# Substitutions in a nanobody designed against a dirigent protein

The surface covered by this nanobody was a patch of β-strands and adjoining loops on a dirigent protein from Nepetoideae. The target sequence shown may be just one domain of that protein.

Target: MARKLMLFHMLMALSMLTARLEARGKFPIVHFIDAMSRPIDLHIRSGGLSSSAQLQPGQDYGMRLKVDDVHSVMSVCGSTFASFNAYEPARDKGYAAVFWRGSYKGFYMSHNKVHWNLVARWEYE

Starting nanobody: QVQLQESGGGLVQAGGSLRLSCTASGRTEGIFAMGWFRQAPGKDREFVAAIRWSSGSTDNAGSVKGRFTISRDNAKNTVYLQMNSLKPEDTAVYYCAASFFKSITDEEWYDYWGQGTQVTVSS

Predicted structure:
């Protein structure tokens, strides 16, 4: 009993360490943070592949890159939208992470969660 | 997953009119625009017209401006292409497409496509 539980904890720790090493190896993790009081819908496209995600207030969603290519994002909120490049090789390669914070003004970007730049405002169509 | 079903193609004489329809089904929430593209034999597929889902604003290719009108029926998840004053050079397979992204005149930004409907304009 105790040896099996200890082995399980060691395997879980190794798995988490392996995941961290893989995340640091090639591409930054792109984070989307919902800093609004409402859900944020995201549509993401790169290399002809598209996906979607919905964030809940306070959620931090980390996305792994499958390709080293521009990842374009579209977010629609009622009659407004915001559009931005969540990952650009020239801008973001070499950092551990890229953070995007969705707020009432729009989307702020940071590489360190300390210095934030407003990149994309909510716009009317 | 969005499925698109086109209808309304056919044979028509020059100067005539046709109306194409395209109905979207599946996960259609968040569609930003729907549009029509066409491909004539031996040519690249080209943009024809698009309509933005929320605002209803439209863009038309210069070659069809004044002759083709795109419209939508929100309740039916359907877009229409009214084609008037048809010319032999309008002969093509017409494709309906849907995009979740704001670049609405460039086919690479459209993820979902119908099967196409043939329009043939005789002299």
């Amino acid at each position: 009993m105790a040896r099996k539980l200890m082995l399980f904890h060691m395997l879980m720790a190794l798995s988490m360490l392996t995941a961290r090493l893989e995340a640091r190896g090639k591409f930054p993790i792109v984070h989307f943070i919902d800093a609004m009081s409402r859900p944020i819908d995201l549509h993401i496209r790169s290399g002809g592949l598209s996906s979607s995600a919905q964030l809940q207030p306070g959620q931090d969603y980390g996305m792994r890159l499958k390709v080293d290519d521009v990842h374009s994002v579209m977010s629609v909120c009622g009659s407004t939208f915001a559009s931005f490049n969540a990952y650009e090789p020239a801008r973001d390669k070499g950092y551990a992470a890229v953070f995007w914070r969705g707020s009432y003004k729009g989307f702020y970007m940071s590489h360190n969660k300390v210095h934030w730049n407003l990149v994309a405002r909510w716009e009317y169509e | 997953q969005v499925q698109l079903q086109e209808s309304g193609g056919g044979l028509v004489q020059a100067g005539g009119s046709l109306r194409l329809s395209c109905t979207a089904s599946g996960r259609t929430e968040g569609i930003f625009a729907m549009g029509w593209f066409r491909q004539a034999p031996g040519k690249d597929r080209e943009f024809v017209a698009a309509i933005r889902w929320s605002s209803g604003s439209t863009d038309n290719a210069g070659s069809v401006k004044g002759r083709f009108t795109i419209s939508r029926d929100n309740a039916k998840n359907t877009v229409y292409l009214q084609m008037n004053s048809l010319k032999p050079e309008d002969t093509a397979v017409y494709y309906c497409a849907a995009s979740f992204f704001k670049s609405i005149t460039d086919e690479e930004w459209y993820d979902y496509w119908g099967q196409g409907t043939q329009v043939t304009v005789s002299s």

Every structure and outcome described here came from computational prediction of the interface, and none from measurement. Residues are numbered sequentially along each chain, with no antibody numbering scheme. Each mutant was built from the best design up to that point, called the parent, and compared with it.

## F101->L

F101->L, in CDR3, was predicted to be very harmful. The parent's phenylalanine lay against target residues H43, I44, R45 and M74, whereas the mutant could not be placed on the target with confidence. Leucine is also hydrophobic, but it probably lacked the broad, flat face needed to cover this stretch of strands.

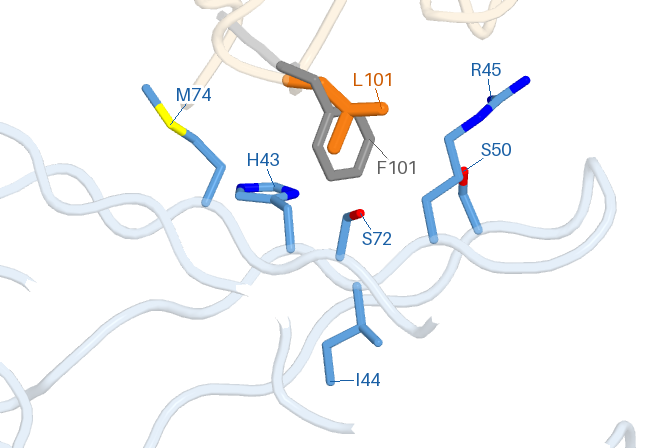
F101->L near target H43, I44, R45 and M74, with the old side chain in gray, the new one in orange and target residues in blue. In every panel, a dashed line is a polar contact in that particular model; the discussion ignores those that don't recur across predictions.

## R52->Q

The CDR2 substitution R52->Q was predicted to do serious harm. The arginine had only grazed target E125, yet the glutamine mutant had no reliable binding mode. So slight a contact did not explain the loss, though R52 may have supplied useful positive charge or supported the nanobody's own loops.

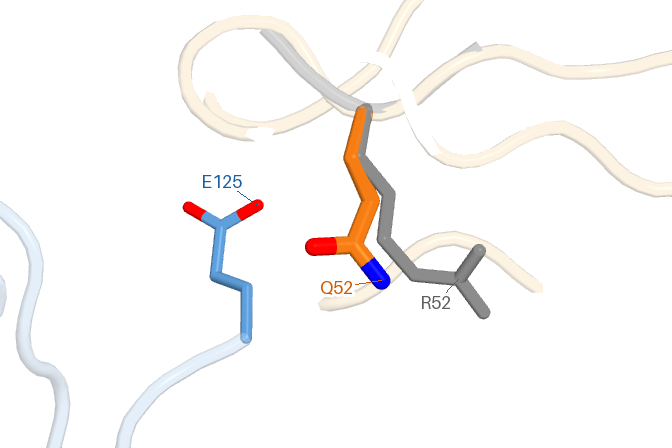
R52->Q beside target E125.

## G30->R

For G30->R, in CDR1, the prediction was strongly harmful. The glycine had made no persistent contact with the target, and with arginine the complex became uncertain. No lost contact accounted for this, but a long, charged side chain may have been hard to accommodate there.

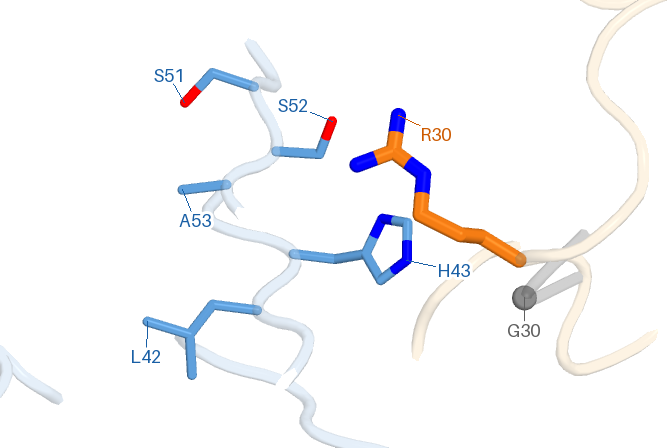
G30->R with target L42, H43, S51, S52 and A53.

## R52->L

R52->L was predicted to be severely harmful, leaving no dependable model of the complex. A hydrophobic replacement thus fared as poorly as a polar one. The arginine seemed to matter more than its glancing contact with target E125 suggested.

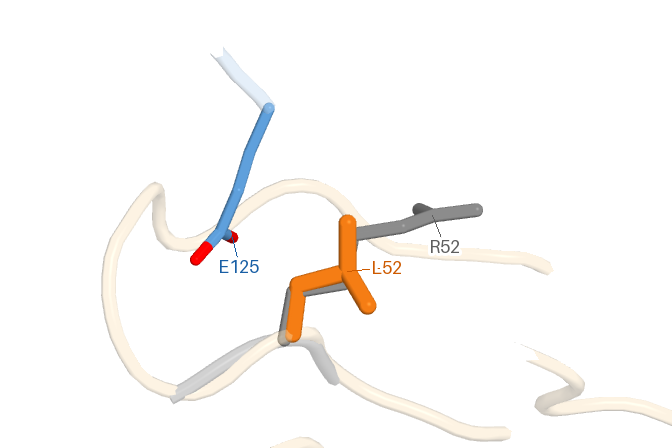
R52->L beside target E125.

## W53->R/K102->D/E108->N

The combination W53->R/K102->D/E108->N was predicted to be highly harmful. In the parent, W53 of CDR2 had no lasting target contact, while in CDR3, K102 rested on target S83 and E108 made a backbone hydrogen bond with target R45. The mutant found no convincing orientation. Charge reversal at 102 was one possible cause, but the substitutions could not be separated.

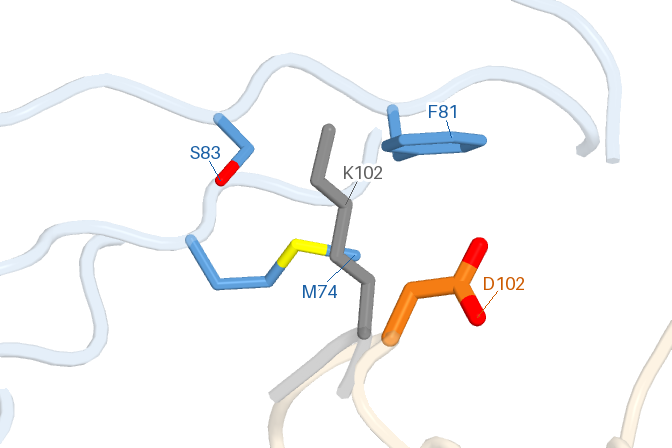
K102->D near target M74, F81 and S83.

## S54->R/F100->Y

S54->R/F100->Y was predicted to be helpful and became the parent. In CDR2, S54 had only brushed target S79 and E125, whereas the longer, positively charged arginine formed a salt bridge with E125. In CDR3, Y100 lay against target H43 as the phenylalanine had. The salt bridge was the more visible change, although neither substitution was tested alone.

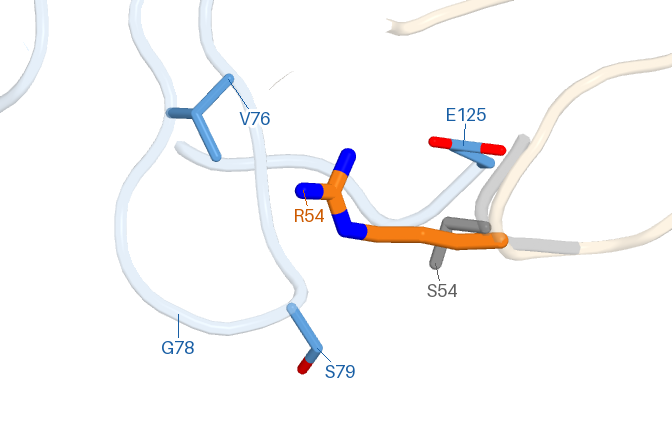
S54->R with target V76, G78, S79 and E125.

## Y100->F/D111->G

Together, the CDR3 substitutions Y100->F/D111->G were predicted to be harmful. The restored phenylalanine still touched target H43, but glycine gave up the aspartate's salt bridge with target R45 and its hydrogen bond to target S50. Losing these polar contacts was a plausible cause, though removing the tyrosine hydroxyl may also have counted.

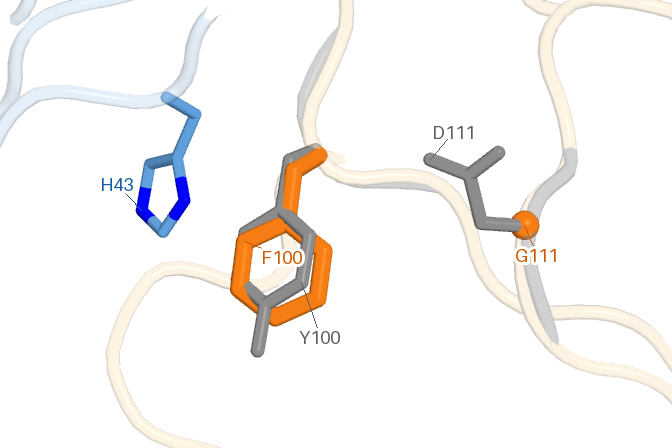
Y100->F/D111->G, with target H43 drawn.

## R54->E

Reversing a charge with R54->E was predicted to be very harmful. The arginine had paired with target E125, and the glutamate mutant could not be docked reliably. Repulsion between neighboring carboxylates was the likely reason.

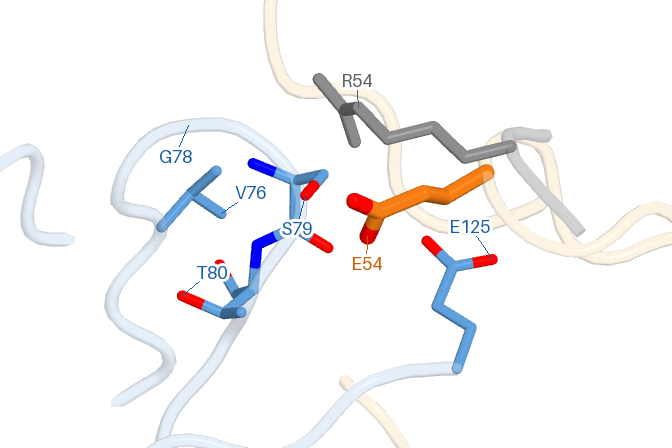
R54->E among target V76, G78, S79, T80 and E125.

## F32->L/R54->A/S55->T

F32->L/R54->A/S55->T came out as strongly harmful in the prediction. In the parent, F32 of CDR1 sat against target M74, F81 and E125, while R54 formed its salt bridge with E125 and neighboring S55 hydrogen-bonded to the same glutamate. No trustworthy complex remained. All the substitutions altered the surroundings of E125, so none could be singled out.

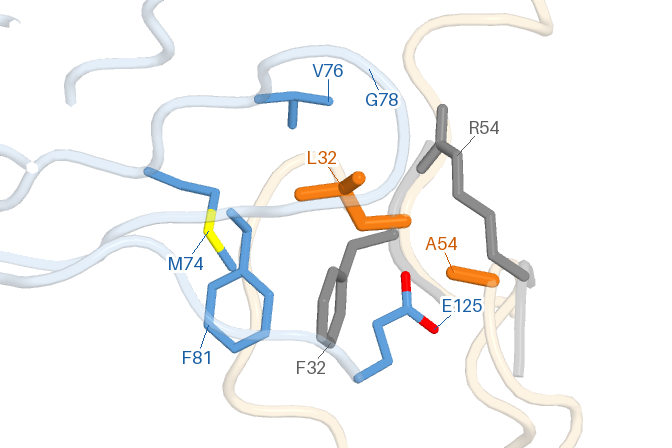
F32->L/R54->A with target M74, V76, G78, F81 and E125.

## F101->Y

F101->Y added only a hydroxyl, and it was predicted to be severely harmful. The ring's fit against target H43, I44, R45 and M74 gave way to an uncertain complex. Taken with the leucine result, this suggested a snug site that needed an aromatic ring but could not accommodate a polar tip.

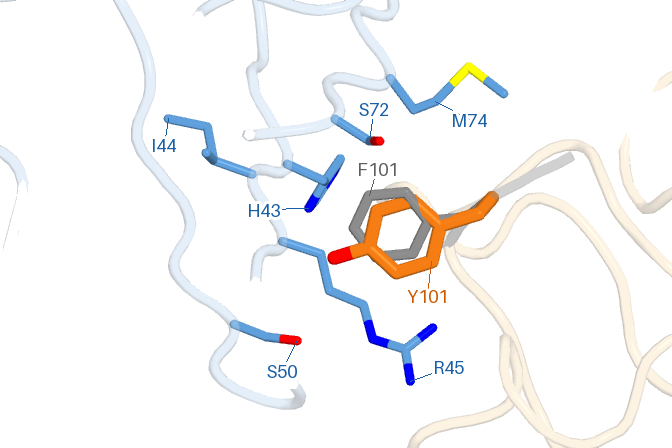
F101->Y near target H43, I44, R45, S50, S72 and M74.

## S55->P/E108->D

The pair S55->P/E108->D was predicted to do substantial harm, and the mutant had no well-defined placement. S55 had hydrogen-bonded to target E125, and E108 had made a backbone hydrogen bond with target R45. Proline has neither a hydroxyl nor a backbone NH and could have distorted CDR2, but the shorter acid at 108 may have contributed too.

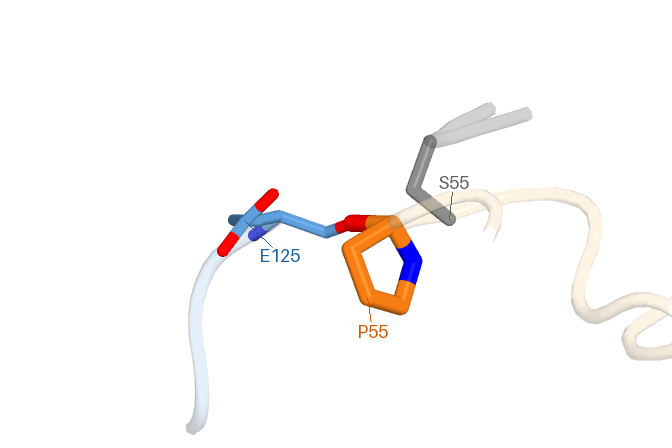
S55->P beside target E125.

## R54->F

R54->F was predicted to be harmless, with no real gain, so the parent kept its arginine. The phenylalanine traded the salt bridge with target E125 for contact with target V76, G78 and S79. Position 54 therefore did not require a positive charge, and a large neutral side chain could apparently compensate by covering nearby surface.

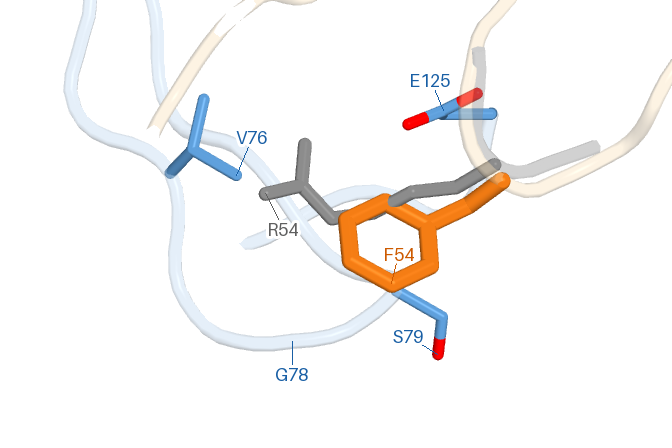
R54->F with target V76, G78, S79 and E125.

## D111->R

The prediction for D111->R was very harmful. The aspartate had engaged target R45 and S50, whereas the arginine mutant settled into no credible binding mode. A bulky positive side chain next to R45 probably brought both repulsion and crowding.

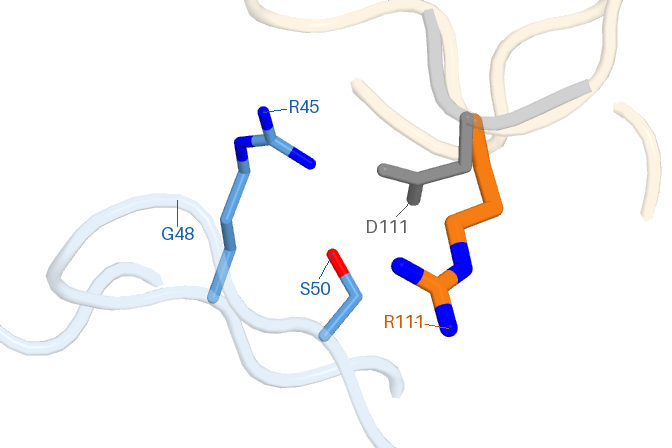
D111->R near target R45, G48 and S50.

## E108->Y

E108->Y was predicted to be helpful and was carried forward. The tyrosine preserved the backbone hydrogen bond with target R45, lay against R45 and G48, and added hydrogen bonds to the backbone of target G47 and G48. Glycines leave their main chain accessible, which probably suited a flat ring bearing a hydroxyl.

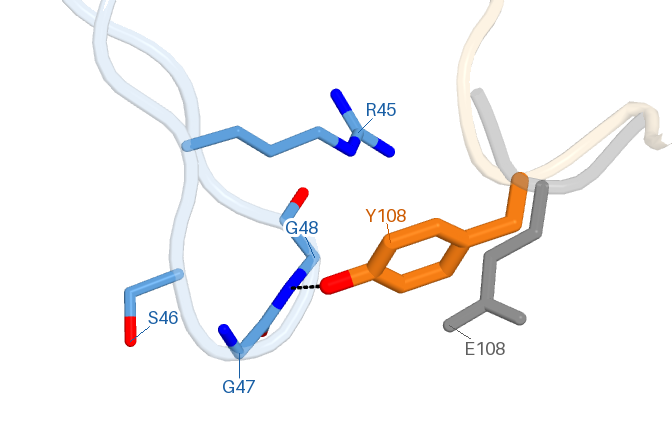
E108->Y with target R45, S46, G47 and G48.

## G30->N

With G30->N the predicted effect was helpful, and this mutant became the parent. Glycine had only skimmed target H43 and V76, while asparagine rested against both and hydrogen-bonded to target D41 and H43. A compact amide, able to donate and accept hydrogen bonds, seemed to fit where arginine had not. Elsewhere, the nanobody's K102 gained contact with target M74, and its R54 lost the salt bridge with target E125.

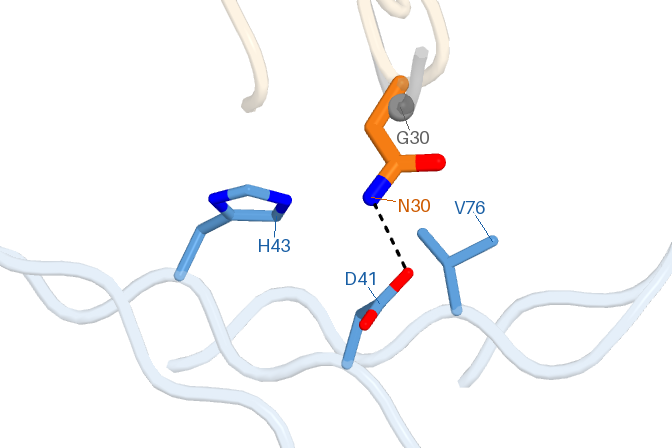
G30->N with target D41, H43 and V76.

## W53->R/E107->T/D111->T

W53->R/E107->T/D111->T was predicted to be helpful, and all three substitutions were kept. Position 53 only grazed target E125 before and after, and position 107 in CDR3 had no sustained target contact in either form. T111 retained the hydrogen bond to target S50 but not the salt bridge with R45, and the nanobody's K102 lost touch with target S83.

These contacts did not explain the gain, and no single substitution could be credited. They did show that an acid at 111 was dispensable in this setting.

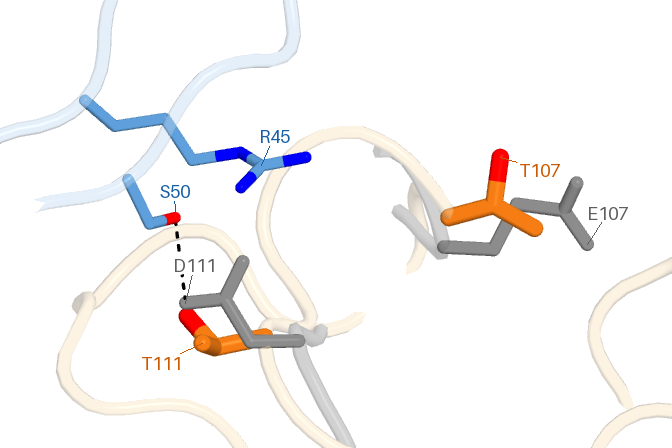
D111->T/E107->T with target R45 and S50.

## F101->Y/Y110->I/T111->V

Within CDR3, F101->Y/Y110->I/T111->V was predicted to be highly harmful, and the mutant's position on the target was unresolved. In the parent, F101 covered target H43, I44, R45, V73 and M74, Y110 lightly touched R45, and T111 hydrogen-bonded to target S50. Valine could not make that bond. However, F101->Y had been very damaging alone in an earlier parent, so little could be concluded about the other substitutions.

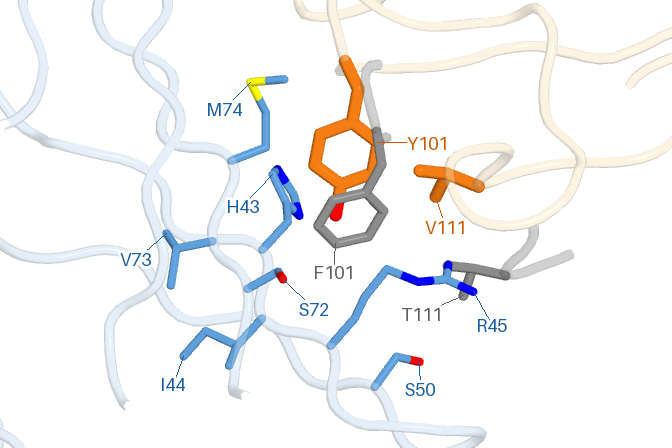
F101->Y/T111->V with target H43, I44, R45, S50, S72, V73 and M74.

## The resulting design

The best design overall carried G30->N/W53->R/S54->R/F100->Y/E107->T/E108->Y/D111->T. It was predicted to be far better than the starting nanobody, and its interface was modelled with confidence.

Final nanobody: QVQLQESGGGLVQAGGSLRLSCTASGRTENIFAMGWFRQAPGKDREFVAAIRRRSGSTDNAGSVKGRFTISRDNAKNTVYLQMNSLKPEDTAVYYCAASYFKSITDTYWYTYWGQGTQVTVSS

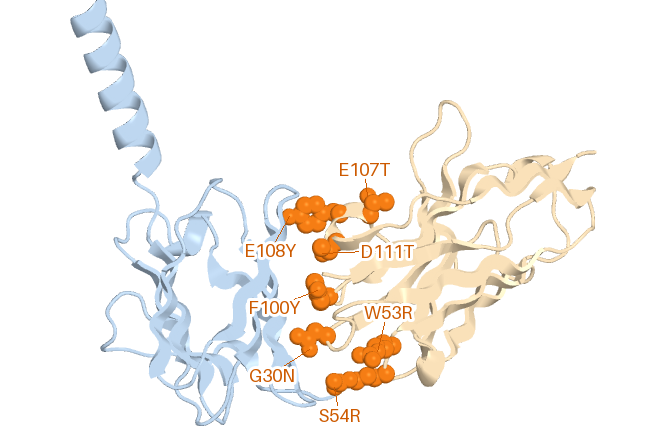
The whole final complex, with the target in pale blue, the nanobody in pale orange and side chains that differ from the start as orange spheres.

## What this target wants from a binder

The predictions favored an aromatic core across the target's strands. Its clearest requirement was phenylalanine at binder position 101, over target H43, I44, R45, V73 and M74. Around it, the binder's F32 and K102 met target M74 and F81, Y100 met H43, and W109 met R45 and S72, though none of these was varied alone.

At the edges, the models favored neutral hydrogen-bonding side chains. Asparagine at 30, facing target D41 and H43, and tyrosine at 108, reaching the G47–G48 loop, each helped as single substitutions. At 111, a short polar residue able to bond with target S50, either aspartate or threonine, appeared suitable.

Near target E125, the predictions supported keeping the binder's R52 and placing a large, non-acidic residue at 54, where arginine and phenylalanine did about equally well. In the final model, R54 lay against target S79 and E125 and made hydrogen bonds involving the backbone, with S55 also resting on E125.

The predictions argued against leucine or tyrosine at 101, glutamine or leucine at 52, and arginine at 30. They also disfavored like charges facing each other, as with glutamate at 54 near target E125 or arginine at 111 near target R45.